Antibody Fv designs against a bacterial DUF4279 domain-containing protein

The binder covered a mixed surface of this bacterial DUF4279 domain-containing protein, running from helices across loops and onto neighbouring strands. Acidic and basic side chains lay there among small hydrophobic patches and exposed backbone. All structures and binding effects described here came from computation, and none was measured.

The target sequence was: MGTVSETSVGLRFFGDDLNPDEITIKLGCEATIGVQKGGTWLTAKGATKIARTGSWRRHTPRLSPGDLDRQIELLLSQMSDDLGIWNDLTSRFQADIFTGLFLKDQNEGISLSPLTLVAIGSRGLKLDLDIYSSERE

The starting antibody Fv was: VH: EVQLEESGPELVKPGASVKISCKASGYTFTSHSINWLRQKPGQGLEWIGWVRAGAANYNEKFKDKATLTADTSSSIVYMHLSSLTSDDNAVYFCTRKDLEQGLDYWGEGTLLTVSS VL: DILMTQTPLSLPVSLGDQASISCRSSQSLLVGDEELWLEWYLQKPGQSPTLLIYKGSNRFSGVPDRFSGSGSGTDFTLKISRVEAEDLGVYYCFQSLEYPYTFGAGTKLEVK

Predicted starting complex, target first:
Amino acid sequence: MGTVSETSVGLRFFGDDLNPDEITIKLGCEATIGVQKGGTWLTAKGATKIARTGSWRRHTPRLSPGDLDRQIELLLSQMSDDLGIWNDLTSRFQADIFTGLFLKDQNEGISLSPLTLVAIGSRGLKLDLDIYSSERE
Amino acid sequence: EVQLEESGPELVKPGASVKISCKASGYTFTSHSINWLRQKPGQGLEWIGWVRAGAANYNEKFKDKATLTADTSSSIVYMHLSSLTSDDNAVYFCTRKDLEQGLDYWGEGTLLTVSS
Amino acid sequence: DILMTQTPLSLPVSLGDQASISCRSSQSLLVGDEELWLEWYLQKPGQSPTLLIYKGSNRFSGVPDRFSGSGSGTDFTLKISRVEAEDLGVYYCFQSLEYPYTFGAGTKLEVK
């Protein structure tokens, strides 16, 4: 059983009352994408989308071979480590660590260290796993 | 019209400190970060960090050299550079970062000369 | 850190020629399925840089349509269909997806 061939990681906040600027200032980290409810953004194909809720999202580059511990540590190390700030935000907004797992072979695995699990849990973050089969890589 | 006005050229002695300013106008000051870049003579561009209302983020290379602050009431950002040497000779740009479009408006640059 | 490698470093042209400038990133700049977090800037002699292209292929306001950007996750190209005198200077690619933000070393577009 080999390590998952490629991984992506993001931090996401969602909420109808979410102001992306508050998240940026409190965490000390700019979003990749930040929009209020009813705001617009432009997709890569040039389509205009209207946000059904507010969001603040930050992504890491994809990594091959996959390493969620490294990507989650990199992501969180760029932000406040004040758990009071984190618990305020995660009690008010839906929040997760969003991961993409891109498999090359039929049977691949990945591990998360205790330190990573504590970092996610102590901040009140959900871990979301989005797993893609090897059929289209 | 968005404008970024940098303070004028600086000539300083080795070991001194300098504070460079960037006054922003034509937009809501707290809606965007101001980023600082360094360009040594004949060289490319290096990112130093950004500042936005109560927050800043730094390139680790510059953590001990630069301090970024903002005065929201006057719409001015400051970059404090410490312990200057000839390695700090450069033009320093402030530029506004739009989350979608990137570094969309630029100051004219501030030439810093550390005398030998 | 994401290394941005530009080629060529110097590009001599005749006015009216097509020009093509390459940028390669050490990591993918793809966000989601299709968003390329790559920008191009022009710095004319003695001036501040100005934004040309954002998100890989979108022209900034006021940029002529002779400029076009394209690319994939790690390989990006800026094309100028007919070079004019006002296009001369140094072109930089830039990423702001991961700290520290990084530029390529630049490509100098100059007359033969």
């Amino acid at each position: 059983m080999g390590t998952v061939s490629e991984t992506s990681v993001g931090l996401r906040f969602f909420g109808d009352d979410l102001n992306p600027d508050e998240i940026t200032i409190k965490l000390g980290c700019e979003a990749t994408i930040g929009v209020q409810k009813g705001g617009t953004w432009l997709t890569a194909k040039g389509a205009t989308k209207i946000a059904r809720t507010g969001s603040w999202r930050r992504h890491t580059p994809r990594l091959s071979p996959g390493d969620l511990d490294r990507q989650i540590e990199l992501l969180l190390s760029q932000m406040s480590d004040d758990l009071g700030i984190w618990n305020d935000l995660t009690s008010r907004f839906q929040a997760d660590i969003f991961t993409g797992l891109f498999l090359k072979d039929q049977n691949e695995g990945i591990s998360l260290s205790p330190l990573t699990l504590v970092a996610i849990g102590s901040r009140g973050l959900k871990l979301d796993l989005d797993i893609y089969s090897s059929e289209r890589e | 019209e968005v404008q970024l006005e940098e303070s004028g050229p600086e000539l300083v002695k080795p070991g001194a400190s300098v504070k460079i300013s960037c006054k922003a106008s034509g937009y809501t000051f707290t809606s965007h970060s101001i980023n600082w870049l360094r360009q040594k003579p004949g060289q490319g561009l290096e990112w130093i960090g950004w500042v936005r209302a109560g927050a800043a983020n730094y390139n680790e290379k510059f953590k001990d050299k630069a301090t970024l602050t903002a005065d929201t009431s006057s719409s001015i950002v400051y970059m404090h550079l410490s312990s200057l040497t000839s390695d700090d000779n450069a033009v320093y740009f402030c530029t506004r970062k739009d989350l979608e479009q990137g570094l969309d408006y630029w100051g004219e640059g501030t030439l810093l000369t550390v005398s030998s | 850190d994401i290394l941005m490698t530009q080629t060529p470093l110097s590009l001599p042209v005749s006015l009216g020629d097509q020009a093509s400038i390459s940028c390669r990133s050490s990591q993918s700049l793809l966000v989601g399925d299709e968003e390329l977090w790559l920008e191009w800037y022009l710095q004319k002699p003695g001036q501040s840089p100005t934004l040309l292209i954002y998100k890989g292929s979108n022209r900034f306001s006021g940029v002529p349509d002779r400029f076009s950007g394209s690319g994939s996750g790690t390989d990006f190209t800026l094309k100028i269909s007919r070079v004019e005198a006002e296009d001369l200077g140094v072109y930089y690619c830039f990423q702001s997806l991961e700290y520290p933000y990084t530029f390529g070393a630049g490509t100098k577009l100059e007359v033969k």

Residues are numbered sequentially along each chain, without an antibody numbering scheme. Binder residues are marked heavy-chain or light-chain. Each design was built on and compared with the current lead, initially the starting Fv.

The first design combined heavy-chain W50Y+light-chain L97V. The tryptophan had lain against the target's Gly28, Cys29 and Glu30, and the leucine's backbone had hydrogen-bonded to target Arg58. Predicted affinity fell sharply, and the pair was dropped. The complex could not be modelled reliably, so there were no new contacts to read. A smaller ring may have covered the target loop poorly, or the β-branched valine may have disturbed its own loop, but the two could not be separated.

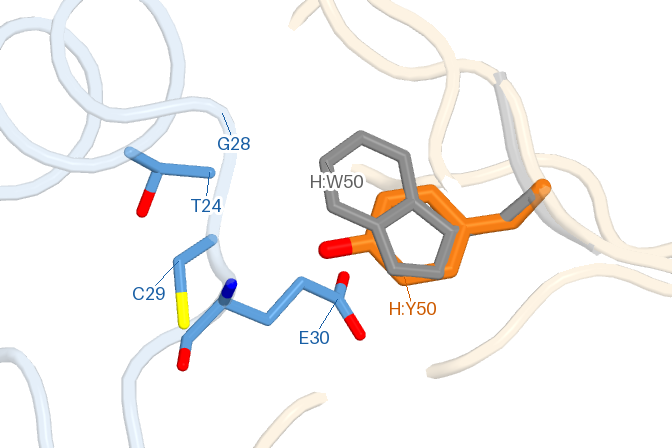
Heavy-chain W50Y is laid onto the earlier pose beside target Thr24, Gly28, Cys29 and Glu30, with the old side chain gray, the new one orange and target residues blue. Only one of the repeated predictions is pictured each time, with dashes for its possible hydrogen bonds; some don't hold up in repeat predictions, and the text doesn't count them.

Next came heavy-chain L99A+light-chain Y99A. The leucine had touched target Ala31, while the tyrosine had hydrogen-bonded to the backbone of target Glu30 and rested against Arg58 and Gln78. The predicted effect was strongly negative, and the lead stood. No dependable pose emerged. Shortening both residues to methyl groups probably removed too much contact surface, though either might have accounted for most of the loss.

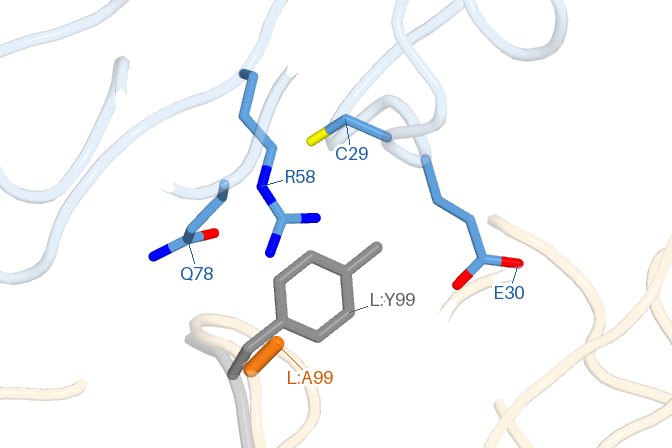
Light-chain Y99A is shown with target Cys29, Glu30, Arg58 and Gln78.

Heavy-chain S33R replaced a serine that had hydrogen-bonded to target Glu30. Predicted affinity fell, and the serine stayed. The arginine formed salt bridges with target Asp21 and Glu30, but the binder sat in a different pose. Its charge suited these acids, so the likelier problem was a side chain too long for the original arrangement.

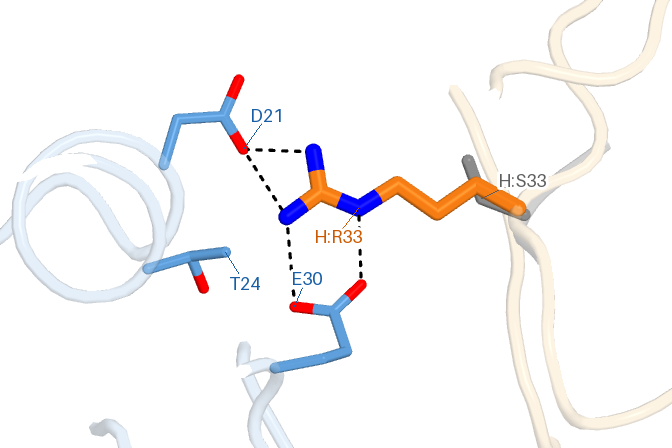
Heavy-chain S33R is shown with target Asp21, Thr24 and Glu30, the old binder laid onto the new pose.

Light-chain E98Q changed a glutamate that had rested against target Pro61 and Leu74. The predicted effect was positive, and this became the current lead. Glutamine kept both contacts, and light-chain Leu30 now reached target Arg62. A neutral amide of nearly the same shape was probably easier than a carboxylate to shield from water beside these nonpolar residues.

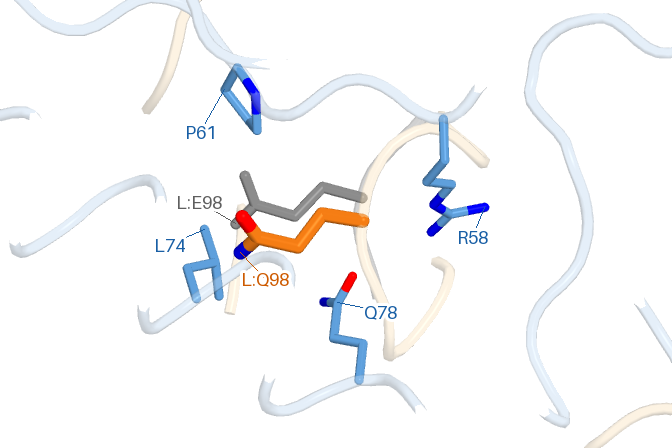
Light-chain E98Q is shown with target Arg58, Pro61, Leu74 and Gln78.

In heavy-chain S33T+light-chain L97A, the serine had bonded to target Glu30, and the leucine had touched target His59 and Pro61 besides making its backbone bond to Arg58. Predicted affinity was essentially unchanged, so neither replacement was kept. Threonine preserved the hydrogen bond and added packing on Glu30, whereas alanine only grazed the leucine's partners. Light-chain Val31 gained contact with Pro61, and a backbone bond to target Arg62 passed from light-chain Gly32 to Leu30. These gains and losses may have cancelled.

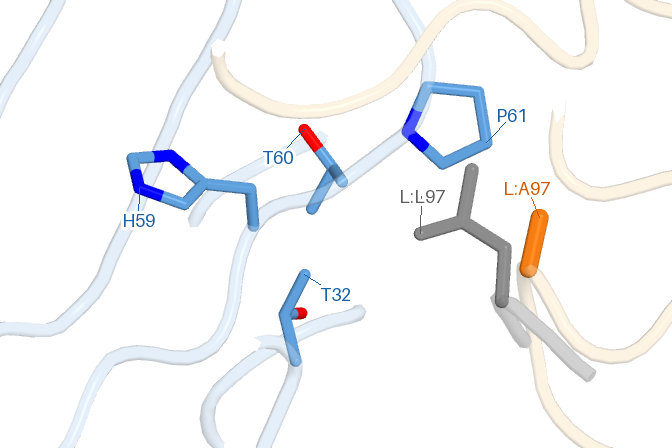
Light-chain L97A is shown with target Thr32, His59, Thr60 and Pro61.

Light-chain D33E lengthened an aspartate that had only brushed target Arg62. The predicted effect was neutral, and the lead was retained. The glutamate found no lasting partner, suggesting that extra reach was not enough to secure a salt bridge here.

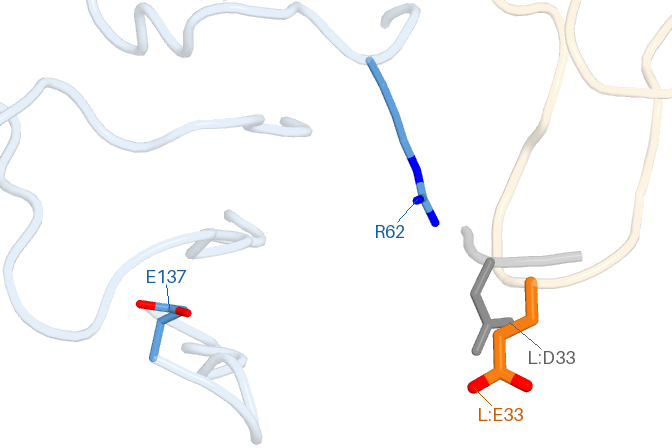
Light-chain D33E is shown with target Arg62 and Glu137.

Light-chain G32Y put a ring on a glycine whose backbone had hydrogen-bonded to target Arg62. Predicted affinity held level, and the replacement was not adopted. The tyrosine settled against target Ile33 and light-chain Asp33 formed a salt bridge with Arg62, but the glycine's bond and the contact between light-chain Leu30 and Arg62 disappeared. The loop apparently traded one set of interactions for a comparable one.

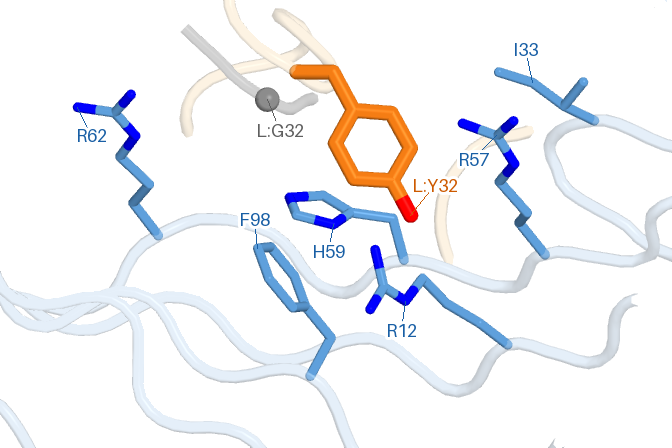
Light-chain G32Y is shown with target Arg12, Ile33, Arg57, His59, Arg62 and Phe98.

Light-chain Y101F removed a hydroxyl that had hydrogen-bonded to target Glu30. There was little change in predicted affinity, and the lead kept its tyrosine. Phenylalanine scarcely touched Glu30. The bond seemed dispensable, perhaps because the carboxylate had other partners, including heavy-chain Lys97.

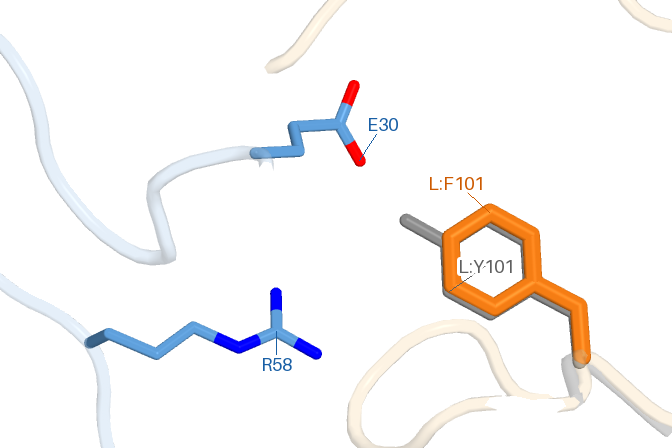
Light-chain Y101F is shown with target Glu30 and Arg58.

Light-chain S96N altered a serine with no persistent target contact. Predicted affinity rose, making this the current lead. The asparagine made no lasting contact either, so the interface did not explain the gain. It may have steadied the light-chain CDR3 loop from within.

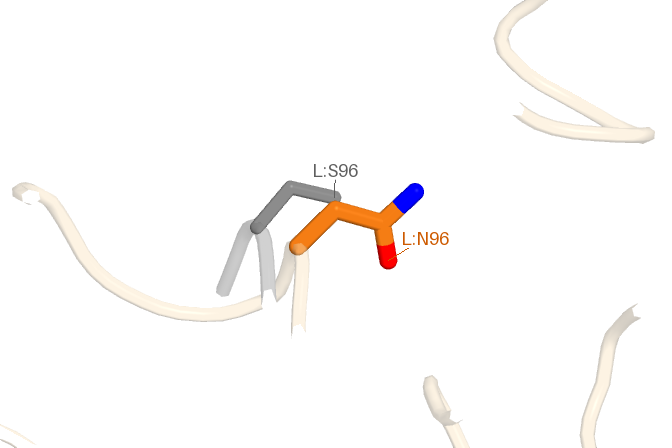
Light-chain S96N is shown with no target residue close enough to draw.

The following design paired heavy-chain H32Y+light-chain W37F. The histidine had made no regular contact, and the tryptophan had lain against target Thr32. The predicted effect was positive, and both replacements entered the current lead. The tyrosine remained out of contact, while phenylalanine still met Thr32. Heavy-chain Arg52 gained packing on target Ile25, heavy-chain Leu99 on target Gly34, and light-chain Glu34 on target Thr43. Meanwhile, heavy-chain Ser33 lost its bond to Glu30, light-chain Gly32 its bond to Arg62, and light-chain Leu97 its contact with His59. The binder seemed to have reseated favorably, though neither replacement could be credited alone.

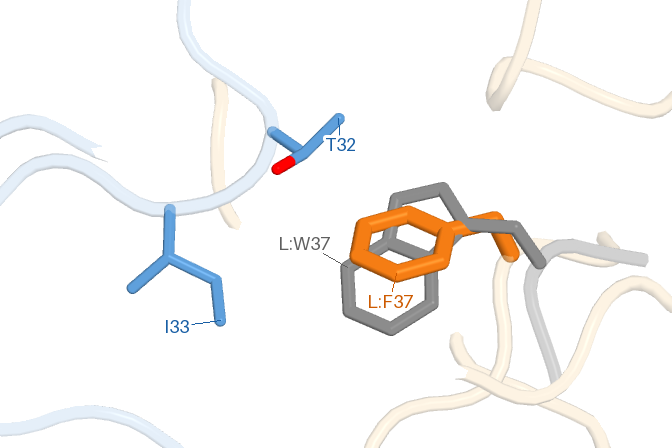
Light-chain W37F is shown with target Thr32 and Ile33.

Heavy-chain T30N exchanged a threonine that had no stable contact with the target. Predicted affinity stayed about where it was, as did the lead. The asparagine was equally unengaged, which plausibly made the swap harmless, although heavy-chain Arg52 slipped off target Ile25.

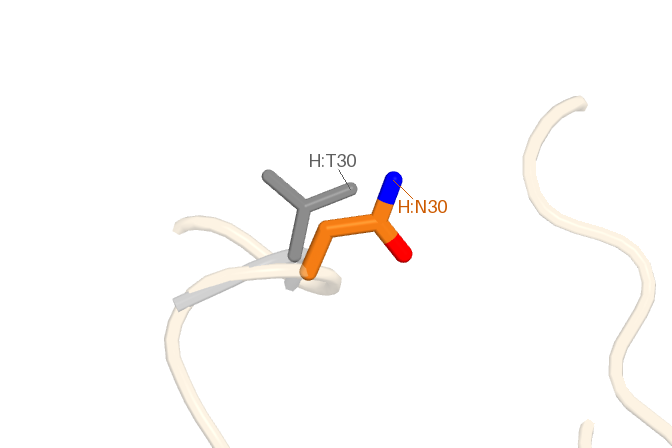
Heavy-chain T30N is shown with no target residue near enough to include.

Light-chain L36A+K55G shortened a leucine that had rested on target Ala44 and a lysine that had skimmed target Trp41, Leu42 and Ala44. The predicted effect was negative, and both were discarded. Neither new residue held on to the target. Heavy-chain Leu99 and light-chain Glu34 picked up target Ile33, and light-chain Asp33 made a backbone bond with Ala44. However, heavy-chain Glu100 lost its packing on Trp41, heavy-chain Leu99 on Gly34, and heavy-chain Arg52 on Ile25. Together the replacements probably removed support for this side of the interface.

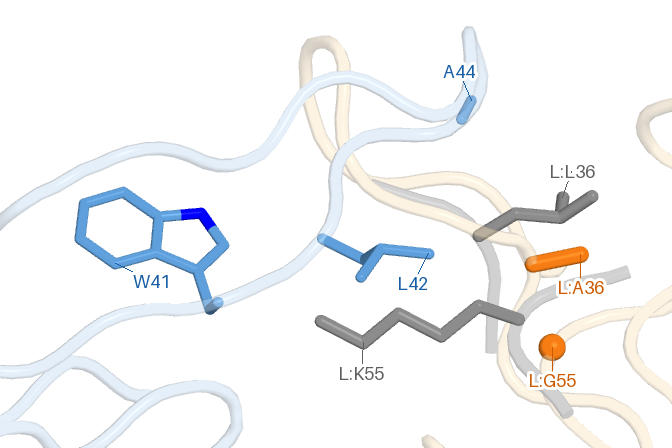
Light-chain L36A+K55G is shown with target Trp41, Leu42 and Ala44.

Light-chain Y99W enlarged the tyrosine that had bonded to the backbone of target Glu30 and lain against Arg58 and Gln78. Predicted affinity fell steeply, and the tyrosine was retained. Tryptophan touched target Cys29, Arg58 and Gln78 but lacked the backbone bond. Heavy-chain Ser33 regained Glu30, yet heavy-chain Trp50 lost target Thr24, and heavy-chain Arg52 and Ala55 lost Ile25. The bulkier ring may have levered the heavy chain off that helix. Together with the earlier alanine pair, this suggested a site needing both tyrosine's size and its hydroxyl.

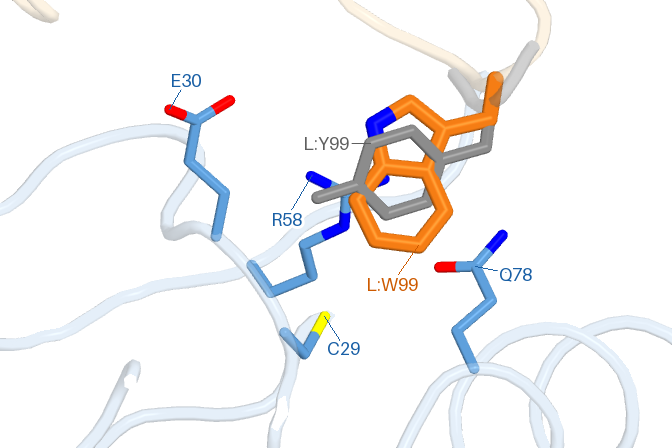
Light-chain Y99W is shown with target Cys29, Glu30, Arg58 and Gln78.

Light-chain D33I made the aspartate at the fringe of target Arg62 hydrophobic. The predicted effect was negligible, leaving the lead in place. Isoleucine formed no consistent contact. Since glutamate had been tolerated too, this position probably contributed little, charged or not.

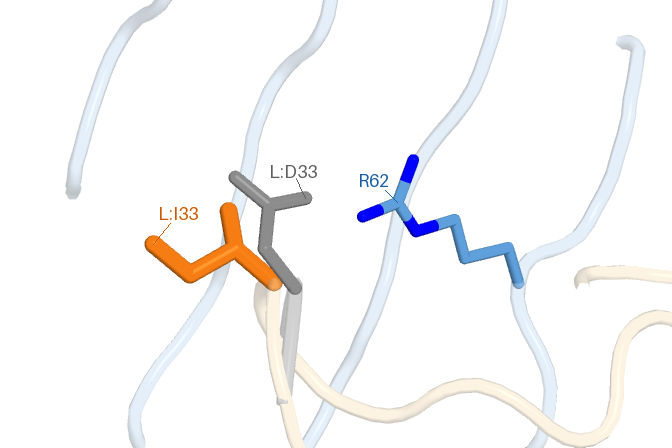
Light-chain D33I is shown with target Arg62.

Light-chain L97Q replaced the leucine that had touched target Pro61 and bonded through its backbone to Arg58. Predicted affinity fell, so the leucine remained. Glutamine kept the backbone bond but lost Pro61, and light-chain Tyr101 lost a hydrogen bond to Arg58. Alanine had been tolerated here alongside heavy-chain S33T, so lost packing alone was a doubtful explanation. A long polar side chain may have been awkward in this spot.

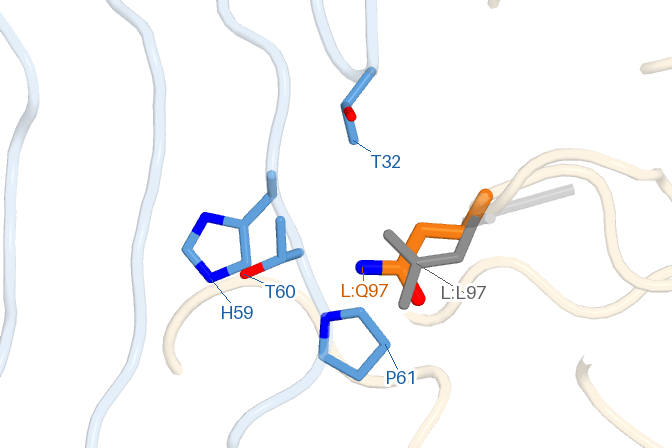
Light-chain L97Q is shown with target Thr32, His59, Thr60 and Pro61.

The best design overall carried heavy-chain H32Y+light-chain W37F+S96N+E98Q. Its predicted affinity was far above that of the starting Fv, and its interface was modelled with confidence.

Its sequence was: VH: EVQLEESGPELVKPGASVKISCKASGYTFTSYSINWLRQKPGQGLEWIGWVRAGAANYNEKFKDKATLTADTSSSIVYMHLSSLTSDDNAVYFCTRKDLEQGLDYWGEGTLLTVSS VL: DILMTQTPLSLPVSLGDQASISCRSSQSLLVGDEELFLEWYLQKPGQSPTLLIYKGSNRFSGVPDRFSGSGSGTDFTLKISRVEAEDLGVYYCFQNLQYPYTFGAGTKLEVK

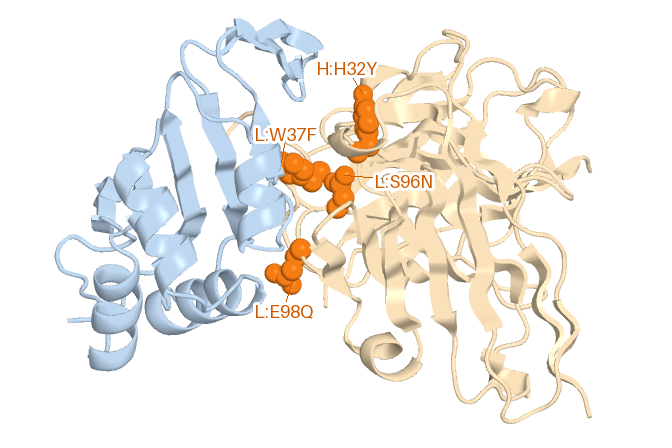
The whole final complex is shown with the target pale blue, the binder pale orange and the side chains that differ from the start as orange spheres.

The predictions favored a close fit around target Glu30 and Arg58. The clearest preference was for tyrosine at light-chain 99, bonding to the Glu30 backbone and lying against Arg58 and Gln78. Heavy-chain Trp50 covered target Gly28 to Glu30, and heavy-chain Leu99 covered Ala31 and Gly34, although both were replaced only in pairs. Heavy-chain Lys97 and Arg52, never varied, supplied positive charges for target Glu30 and Asp21.

Near target Pro61, the predictions favored neutral glutamine at light-chain 98 and a nonpolar residue at 97, with leucine retained. They also favored asparagine at light-chain 96, heavy-chain Tyr32 together with light-chain Phe37, and keeping light-chain Leu36 and Lys55 by target Trp41 to Ala44. Light-chain 32, 33 and 101 and heavy-chain 30 tolerated the replacements tried. The changes to avoid, on these predictions, were arginine at heavy-chain 33, tryptophan at light-chain 99, glutamine at light-chain 97, and the paired trimming of large side chains that packed against the target.